# Shaping a nanobody against an MmcQ/YjbR family protein

The target was a putative DNA-binding protein of the MmcQ/YjbR family from Xanthomonadales, possibly just one domain of it.

Target sequence: MAKKASQRDLDSWLGRLPGVSTDVKWGADLCYLVRDKMFCVYCLEGEGKGSLSFKAGEDRFLELTDRPGFVPAPYLARAHWVKLDDTSVLPREELQALLRQAYDLIVAKLPKKVQKELAAG

Starting nanobody: QVKLEESGGGLVQAGGSLRLSCAASGRTSDIDVMGWFRQTPGKERELVAAIRLGNGSTHYADSVKGRFTISRDNAKSTVYLQMNSLKPEDTAVYYCAALSVIEERFYWGPGTQVTVSS

The two are predicted to dock like this:
Amino acid sequence: MAKKASQRDLDSWLGRLPGVSTDVKWGADLCYLVRDKMFCVYCLEGEGKGSLSFKAGEDRFLELTDRPGFVPAPYLARAHWVKLDDTSVLPREELQALLRQAYDLIVAKLPKKVQKELAAG
Amino acid sequence: QVKLEESGGGLVQAGGSLRLSCAASGRTSDIDVMGWFRQTPGKERELVAAIRLGNGSTHYADSVKGRFTISRDNAKSTVYLQMNSLKPEDTAVYYCAALSVIEERFYWGPGTQVTVSS
């Protein structure tokens, strides 16, 4: 099993991506956003501390939710989000790739002009 | 596609009360949760209260539990924040926020100033 991802790890991996912000905290949940759209939610406190929810997308939702450790994300499953209660079930490289995919899925939904702005800067 | 407008802010003495309103317009049928955040200069926005529009369930920050009440009027697409027993620490710009799950998006109002004097 890999080491559990910390908030510091997520900030390092995701904070480098164009346009990512973390200025929304919903109770114990830290939201990672791009242009007001969320792609990843990390639980900071309490019983669910360290759990991670993120957009899987229509193409991978059923595949991922069939794997051990993944469940449909509460409240977000209808948007094809998944949740990992324990991120250590994945190699860190694979987790980073899934989170990058979540980011890319959300960016692809933004207007093309905004996508170009994010690429430029 | 959703516009939020706050009202009801202002100046009040400590111990007093204010009621904030937030009216949503536009494509409001996609909004799942509405709530209030507040921000003081130099700090991050912090969640104050939220209400799930479908079932009315609520959430409050610990600092406001027992003093603030969030409520909804779905027919008017409006949520309210009743703020009682106000303290100087409650001084902030209060922002209405809405979450659309299907859009994976937050919407924000322009904010309304609340100032609590001693």

The site spanned strands (including Val24, Trp26, Lys37, Met38, Lys55 and Trp81), loops (including Asp36, Tyr75 and Arg78) and the helical residues Ile106 and Lys109. Numbering is sequential along each chain, without an antibody scheme.

All structures were predicted, and effects on binding were read from their interface scores, not measured. Each mutant was built on and compared with the template, the best design so far. Substitutions always refer to the nanobody.

1. His59Ile with Glu104Tyr ranked worse, and no reliable pose emerged. His59 in CDR2 had only grazed target Gly27. Glu104 in CDR3, however, had formed salt bridges with target Lys55 and Lys109 and a hydrogen bond to Trp81. Tyrosine lacks the charge for those bridges, making it the likelier cause.

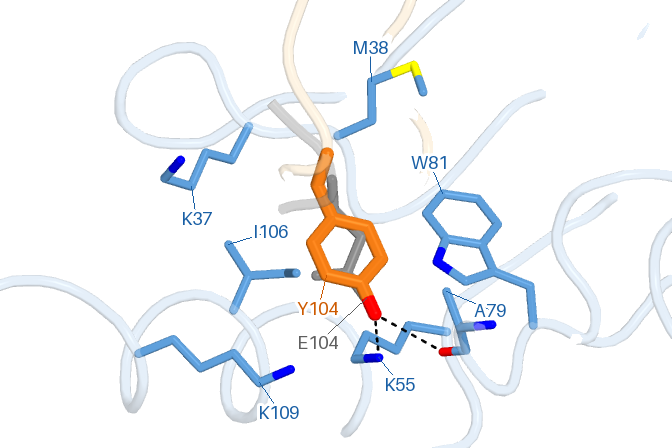
Glu104Tyr near target Lys55, Trp81 and Lys109, with the old side chain gray, the new one orange and target residues blue. Only one of the repeated predictions is pictured each time, with dashes for its possible hydrogen bonds; the discussion ignores those that don't recur across predictions.

2. Arg52Ser with Arg105Lys was inferior by the score and could not be placed confidently. Arg52 in CDR2 had rested on target Tyr75, and Arg105 in CDR3 on target Asp36 and Lys37. Lysine keeps a long, positive side chain, whereas serine gives up most of arginine's reach.

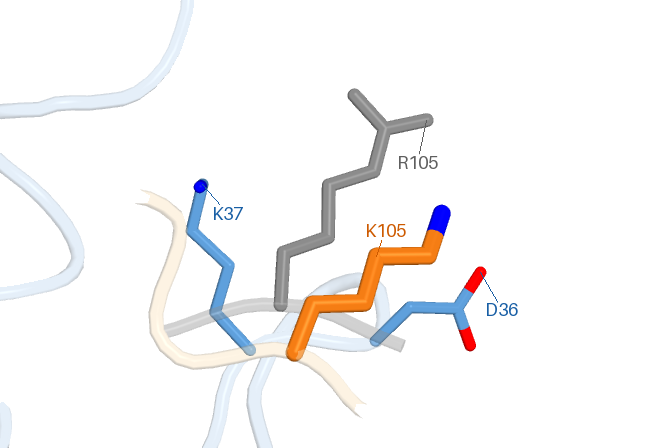
Arg105Lys beside target Asp36 and Lys37.

3. Ile102His with Glu104Phe was expected to be a weaker binder, again without a dependable pose. Ile102 had only brushed target Arg78 and Lys109. Phenylalanine at 104 offers nonpolar surface but presumably could not replace an acid between two target lysines.

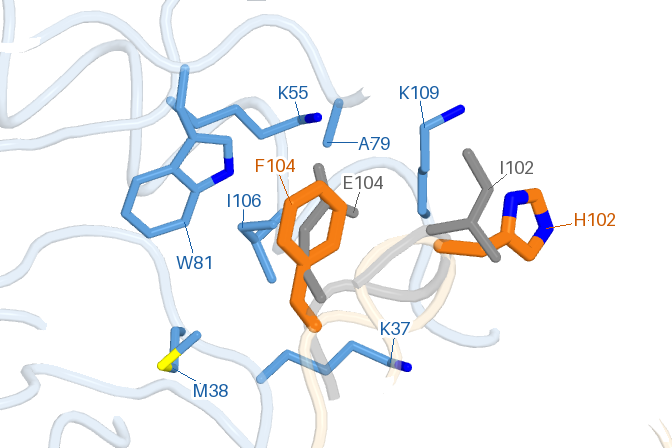
Glu104Phe and Ile102His, with target Lys55, Trp81 and Lys109.

4. Arg52Tyr with Asn55Asp, both in CDR2, ranked better and became the template. Arg52 had packed against target Tyr75, while Tyr52 just touched target Trp26 in this model. Position 55 had no steady contact before or after. A ring may suit these aromatic neighbors, but the contacts did not explain the gain.

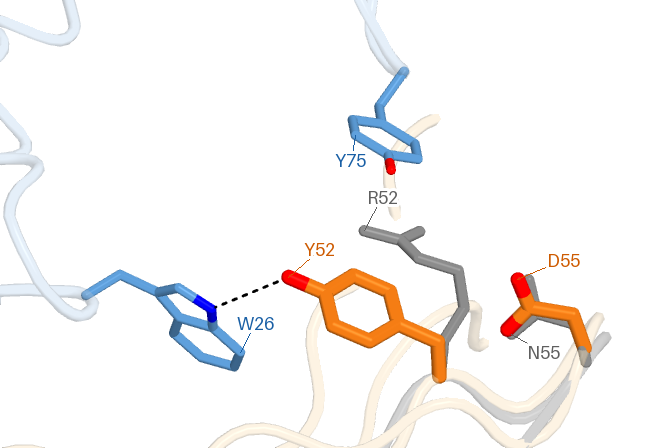
Arg52Tyr and Asn55Asp, with target Trp26 and Tyr75.

5. Val33Met with Arg105Lys was superior by the score, and both were carried forward. Like valine, Met33 in CDR1 packed on target Trp26, and its longer, flexible chain may fit the ring better. Lys105 kept contact with target Lys37 but not Asp36, and Glu104 lost target Ala79. Lysine's acceptance here hinted that Arg52Ser had hurt the second mutant.

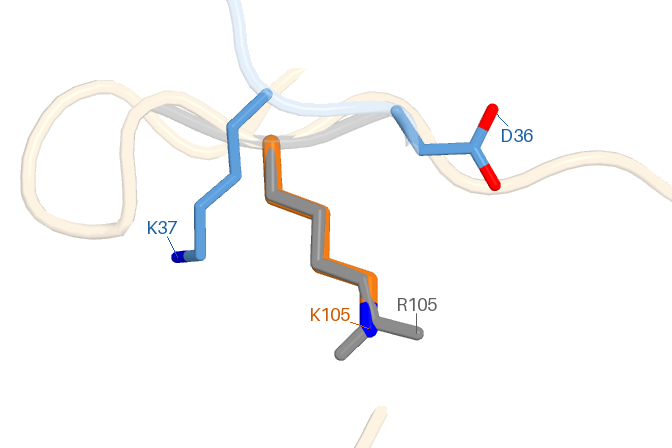
Arg105Lys next to target Asp36 and Lys37.

6. Ala97Gly with Glu103Asp, both in CDR3, ranked far worse. Position 97 had no steady contact either way, and 103 kept its backbone hydrogen bond to target Lys37. Elsewhere Val101 gained target Ala79, but His59, Leu99 and Phe106 lost target Gly27, Met38 and Val24, respectively. The loop may have shifted.

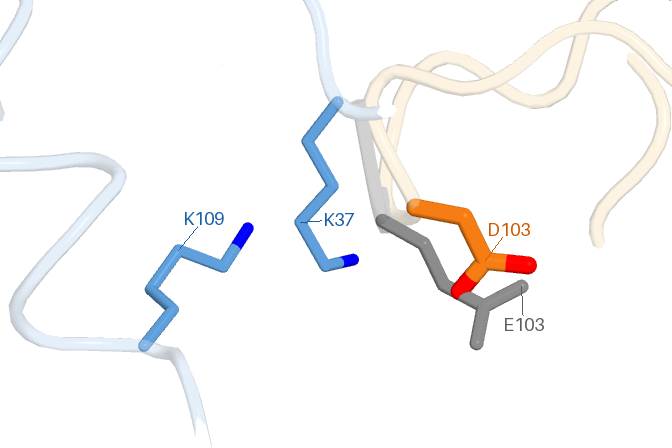
Glu103Asp with target Lys37 and Lys109.

7. Tyr52Phe, Ser100Asp and Glu104Asp together were expected to give a far weaker binder, and the pose was uncertain. In the template, Tyr52 lay against target Tyr75 and Ser100 made no steady contact. Aspartate keeps the charge at 104 but may be too short to reach both target lysines, though the other substitutions could also be responsible.

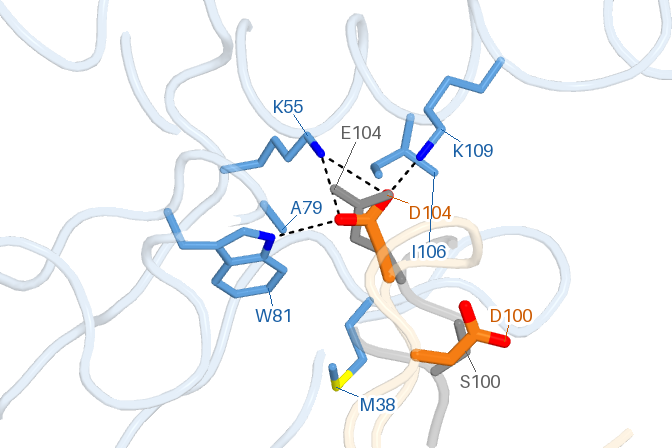
Glu104Asp and Ser100Asp, with target Met38, Lys55 and Lys109.

8. Ser29Phe with Tyr52Phe was far inferior by the score. Position 29 in CDR1 had no steady contact in either form, and Phe52 packed on target Tyr75 as tyrosine had. The missing hydroxyl or an exposed Phe29 might have mattered, but the contacts showed no cause.

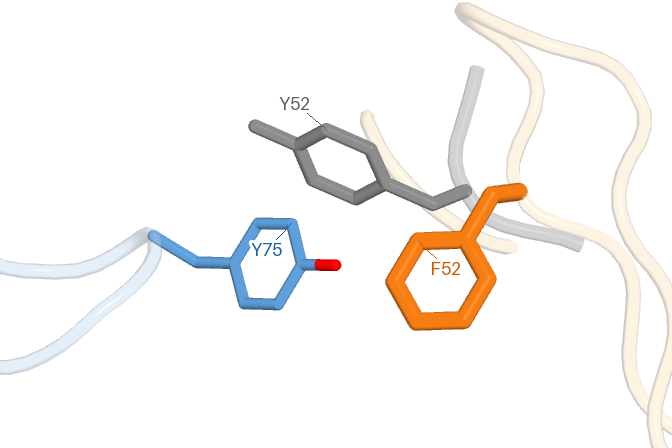
Tyr52Phe beside target Tyr75.

9. Asp32Val with Val101Asp was expected to be a stronger binder and became the template. Asp32 in CDR1 gave up its salt bridge to target Arg78, and Val32 only grazed target Tyr75. In CDR3, Asp101 traded valine's packing on target Leu76 and Arg78 for a salt bridge to that arginine. Nanobody Asp30 also bridged to it and Ile102 packed against it, while Leu47 gained target Gly27. Surrounding the arginine plausibly outweighed Phe106's loss of packing on target Leu33 and of its backbone bond with target Asp36.

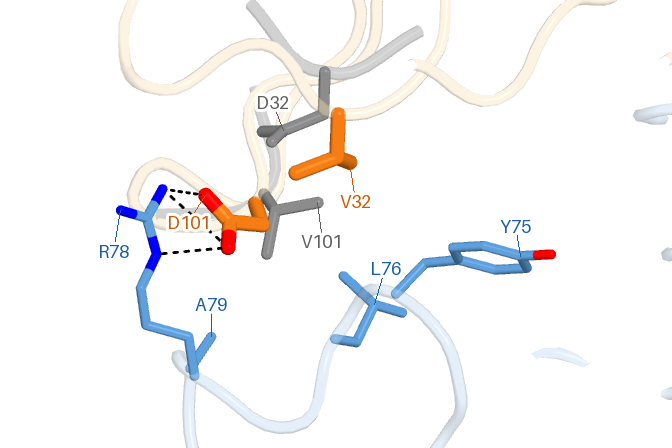
Val101Asp and Asp32Val, with target Tyr75, Leu76 and Arg78.

10. Ser29Gly, Leu99Phe and Glu104Ile ranked far worse, yielding no trustworthy pose. Ser29 had scarcely reached target Arg78, and Leu99 had packed on target Met38, where phenylalanine might be too bulky. Isoleucine, like the aromatic residues tried at 104, could form neither lysine salt bridge.

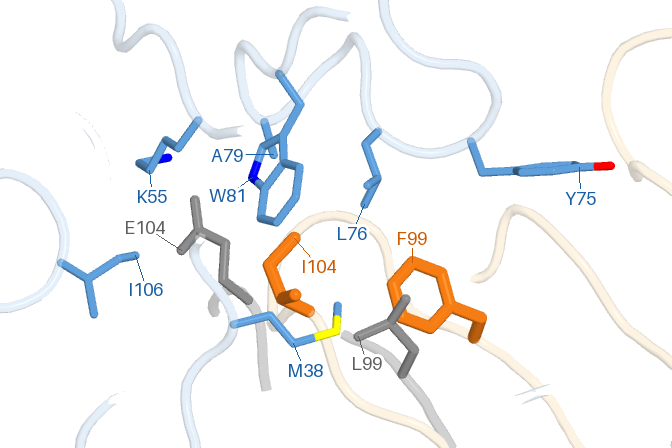
Glu104Ile and Leu99Phe, with target Met38, Lys55 and Trp81.

11. Gly35Arg with Glu103Gly was far inferior by the score. Gly103 retained the backbone bond to target Lys37. Gly35 had skimmed target Trp26, whereas Arg35 skimmed target Asp29. Nanobody Met33 and Leu47 both lost Trp26, although Arg45 picked it up. The large arginine may have crowded the tryptophan out of place, or Gly103 may have loosened CDR3.

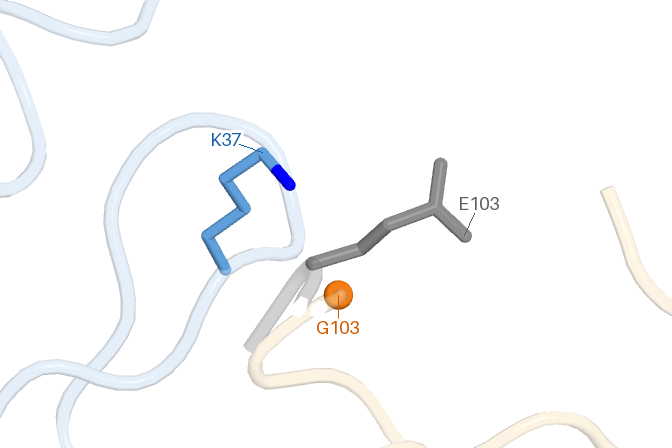
Glu103Gly beside target Lys37.

12. A far weaker binder was predicted for Asp101Asn with Phe106Val. Neutral Asn101 lost the salt bridge to target Arg78 and made only glancing contacts. Phe106 in CDR3 had covered target Val24, Trp26, Cys31 and Met38, while the smaller valine reached just Lys25 and Trp26. Either loss could account for the drop.

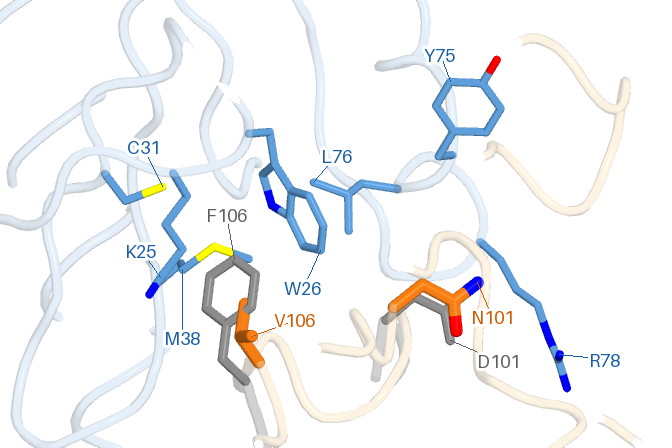
Phe106Val and Asp101Asn, with target Trp26, Cys31, Met38 and Arg78.

13. Asp30Ser with Asp32's replacement changed again, as Val32Thr, ranked far worse. Thr32 improved on valine's light touch, packing on target Tyr75 and hydrogen bonding to its backbone, but Ser30 lost the salt bridge to target Arg78. Leu99 also left target Met38, and Phe106 and Trp108 left target Val24. New contacts around Tyr75 and Arg78 apparently did not compensate.

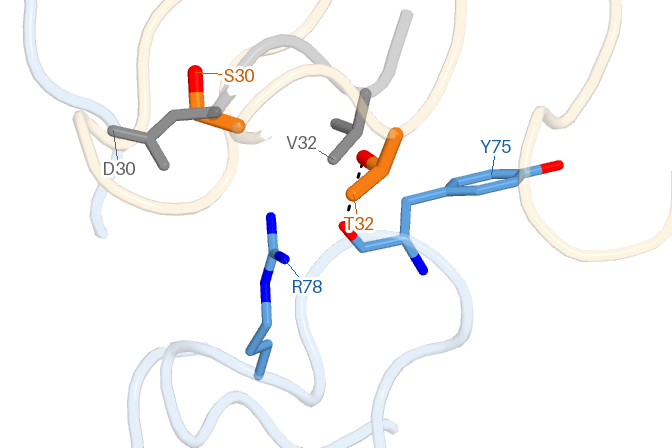
Val32Thr and Asp30Ser, with target Tyr75 and Arg78.

14. Ala50Ile with Tyr52Ile, both in CDR2, was expected to be a far weaker binder. Ile50 still packed on target Trp26, and Ile52 on target Tyr75, but the hydrogen bond that Tyr52 made to Trp26 in this template was gone. Phe106 gained target Lys25, while it and Trp108 lost target Val24, suggesting that the added bulk at 50 may have displaced the strand.

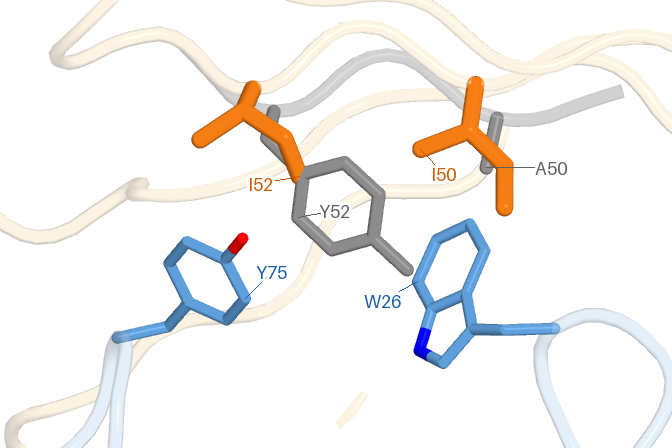
Tyr52Ile and Ala50Ile, with target Trp26 and Tyr75.

15. Ser29Arg, Leu53Phe and Gly54Glu were superior by the score, and all were kept. Arg29 grazed target Arg78 as serine had, position 53 still had no steady contact, and Glu54 newly brushed target Tyr75. Framework Phe37 gained packing on target Lys25. These small changes left the improvement largely unexplained.

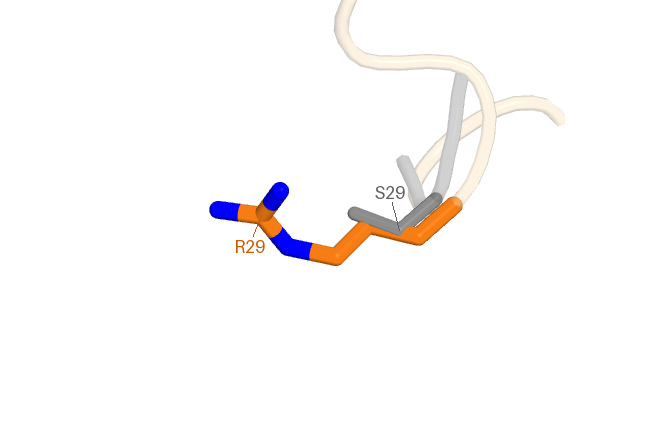
Ser29Arg, with no target residue close enough to be drawn.

16. Tyr52Phe with His59Arg ranked far worse. Phe52 kept the packing on target Tyr75 but lost the hydrogen bond to target Trp26, and Arg59 lost histidine's faint contact with target Gly27. Every mutant that replaced Tyr52 fell sharply, which suggested that its hydroxyl mattered, although it was never changed alone.

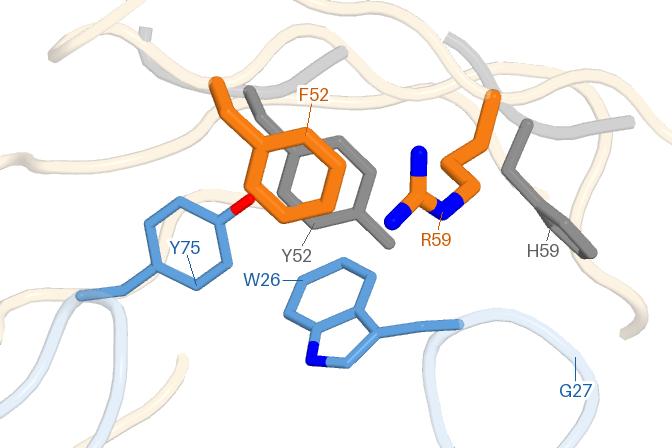
Tyr52Phe and His59Arg, with target Trp26, Gly27 and Tyr75.

The best design was mutant 15, which ranked far better than the start and had a confidently predicted interface. It carried Ser29Arg, Asp32Val, Val33Met, Arg52Tyr, Leu53Phe, Gly54Glu, Asn55Asp, Val101Asp and Arg105Lys.

Final nanobody: QVKLEESGGGLVQAGGSLRLSCAASGRTRDIVMMGWFRQTPGKERELVAAIYFEDGSTHYADSVKGRFTISRDNAKSTVYLQMNSLKPEDTAVYYCAALSDIEEKFYWGPGTQVTVSS

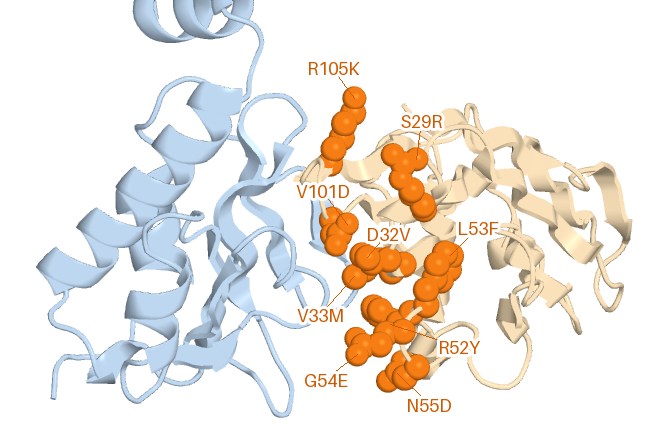
The final complex, with the target pale blue, the nanobody pale orange and side chains that differ from the start as orange spheres.

The predictions favored acids facing the target's basic residues: Glu104 between target Lys55 and Lys109, and Asp30 and Asp101 at target Arg78. Backbone hydrogen bonds from nanobody positions 103 and 104 to target Lys37 and Met38 also held CDR3 against the strand.

They likewise favored a nonpolar cradle for target Trp26, built from nanobody Met33, Phe37, Leu47, Ala50 and Phe106, with Tyr52 hydrogen bonding to it and packing on target Tyr75. Leu99 and Phe106 covered target Met38, and Phe106 and Trp108 covered target Val24.

Substitutions were always combined, so individual effects remained inferences. With that caution, the predictions argued against neutralizing the acids at 30, 101 and 104, shortening Glu103 or Glu104, shrinking Phe106, replacing Tyr52, or adding bulk at 35 and 50 beside the target's tryptophan.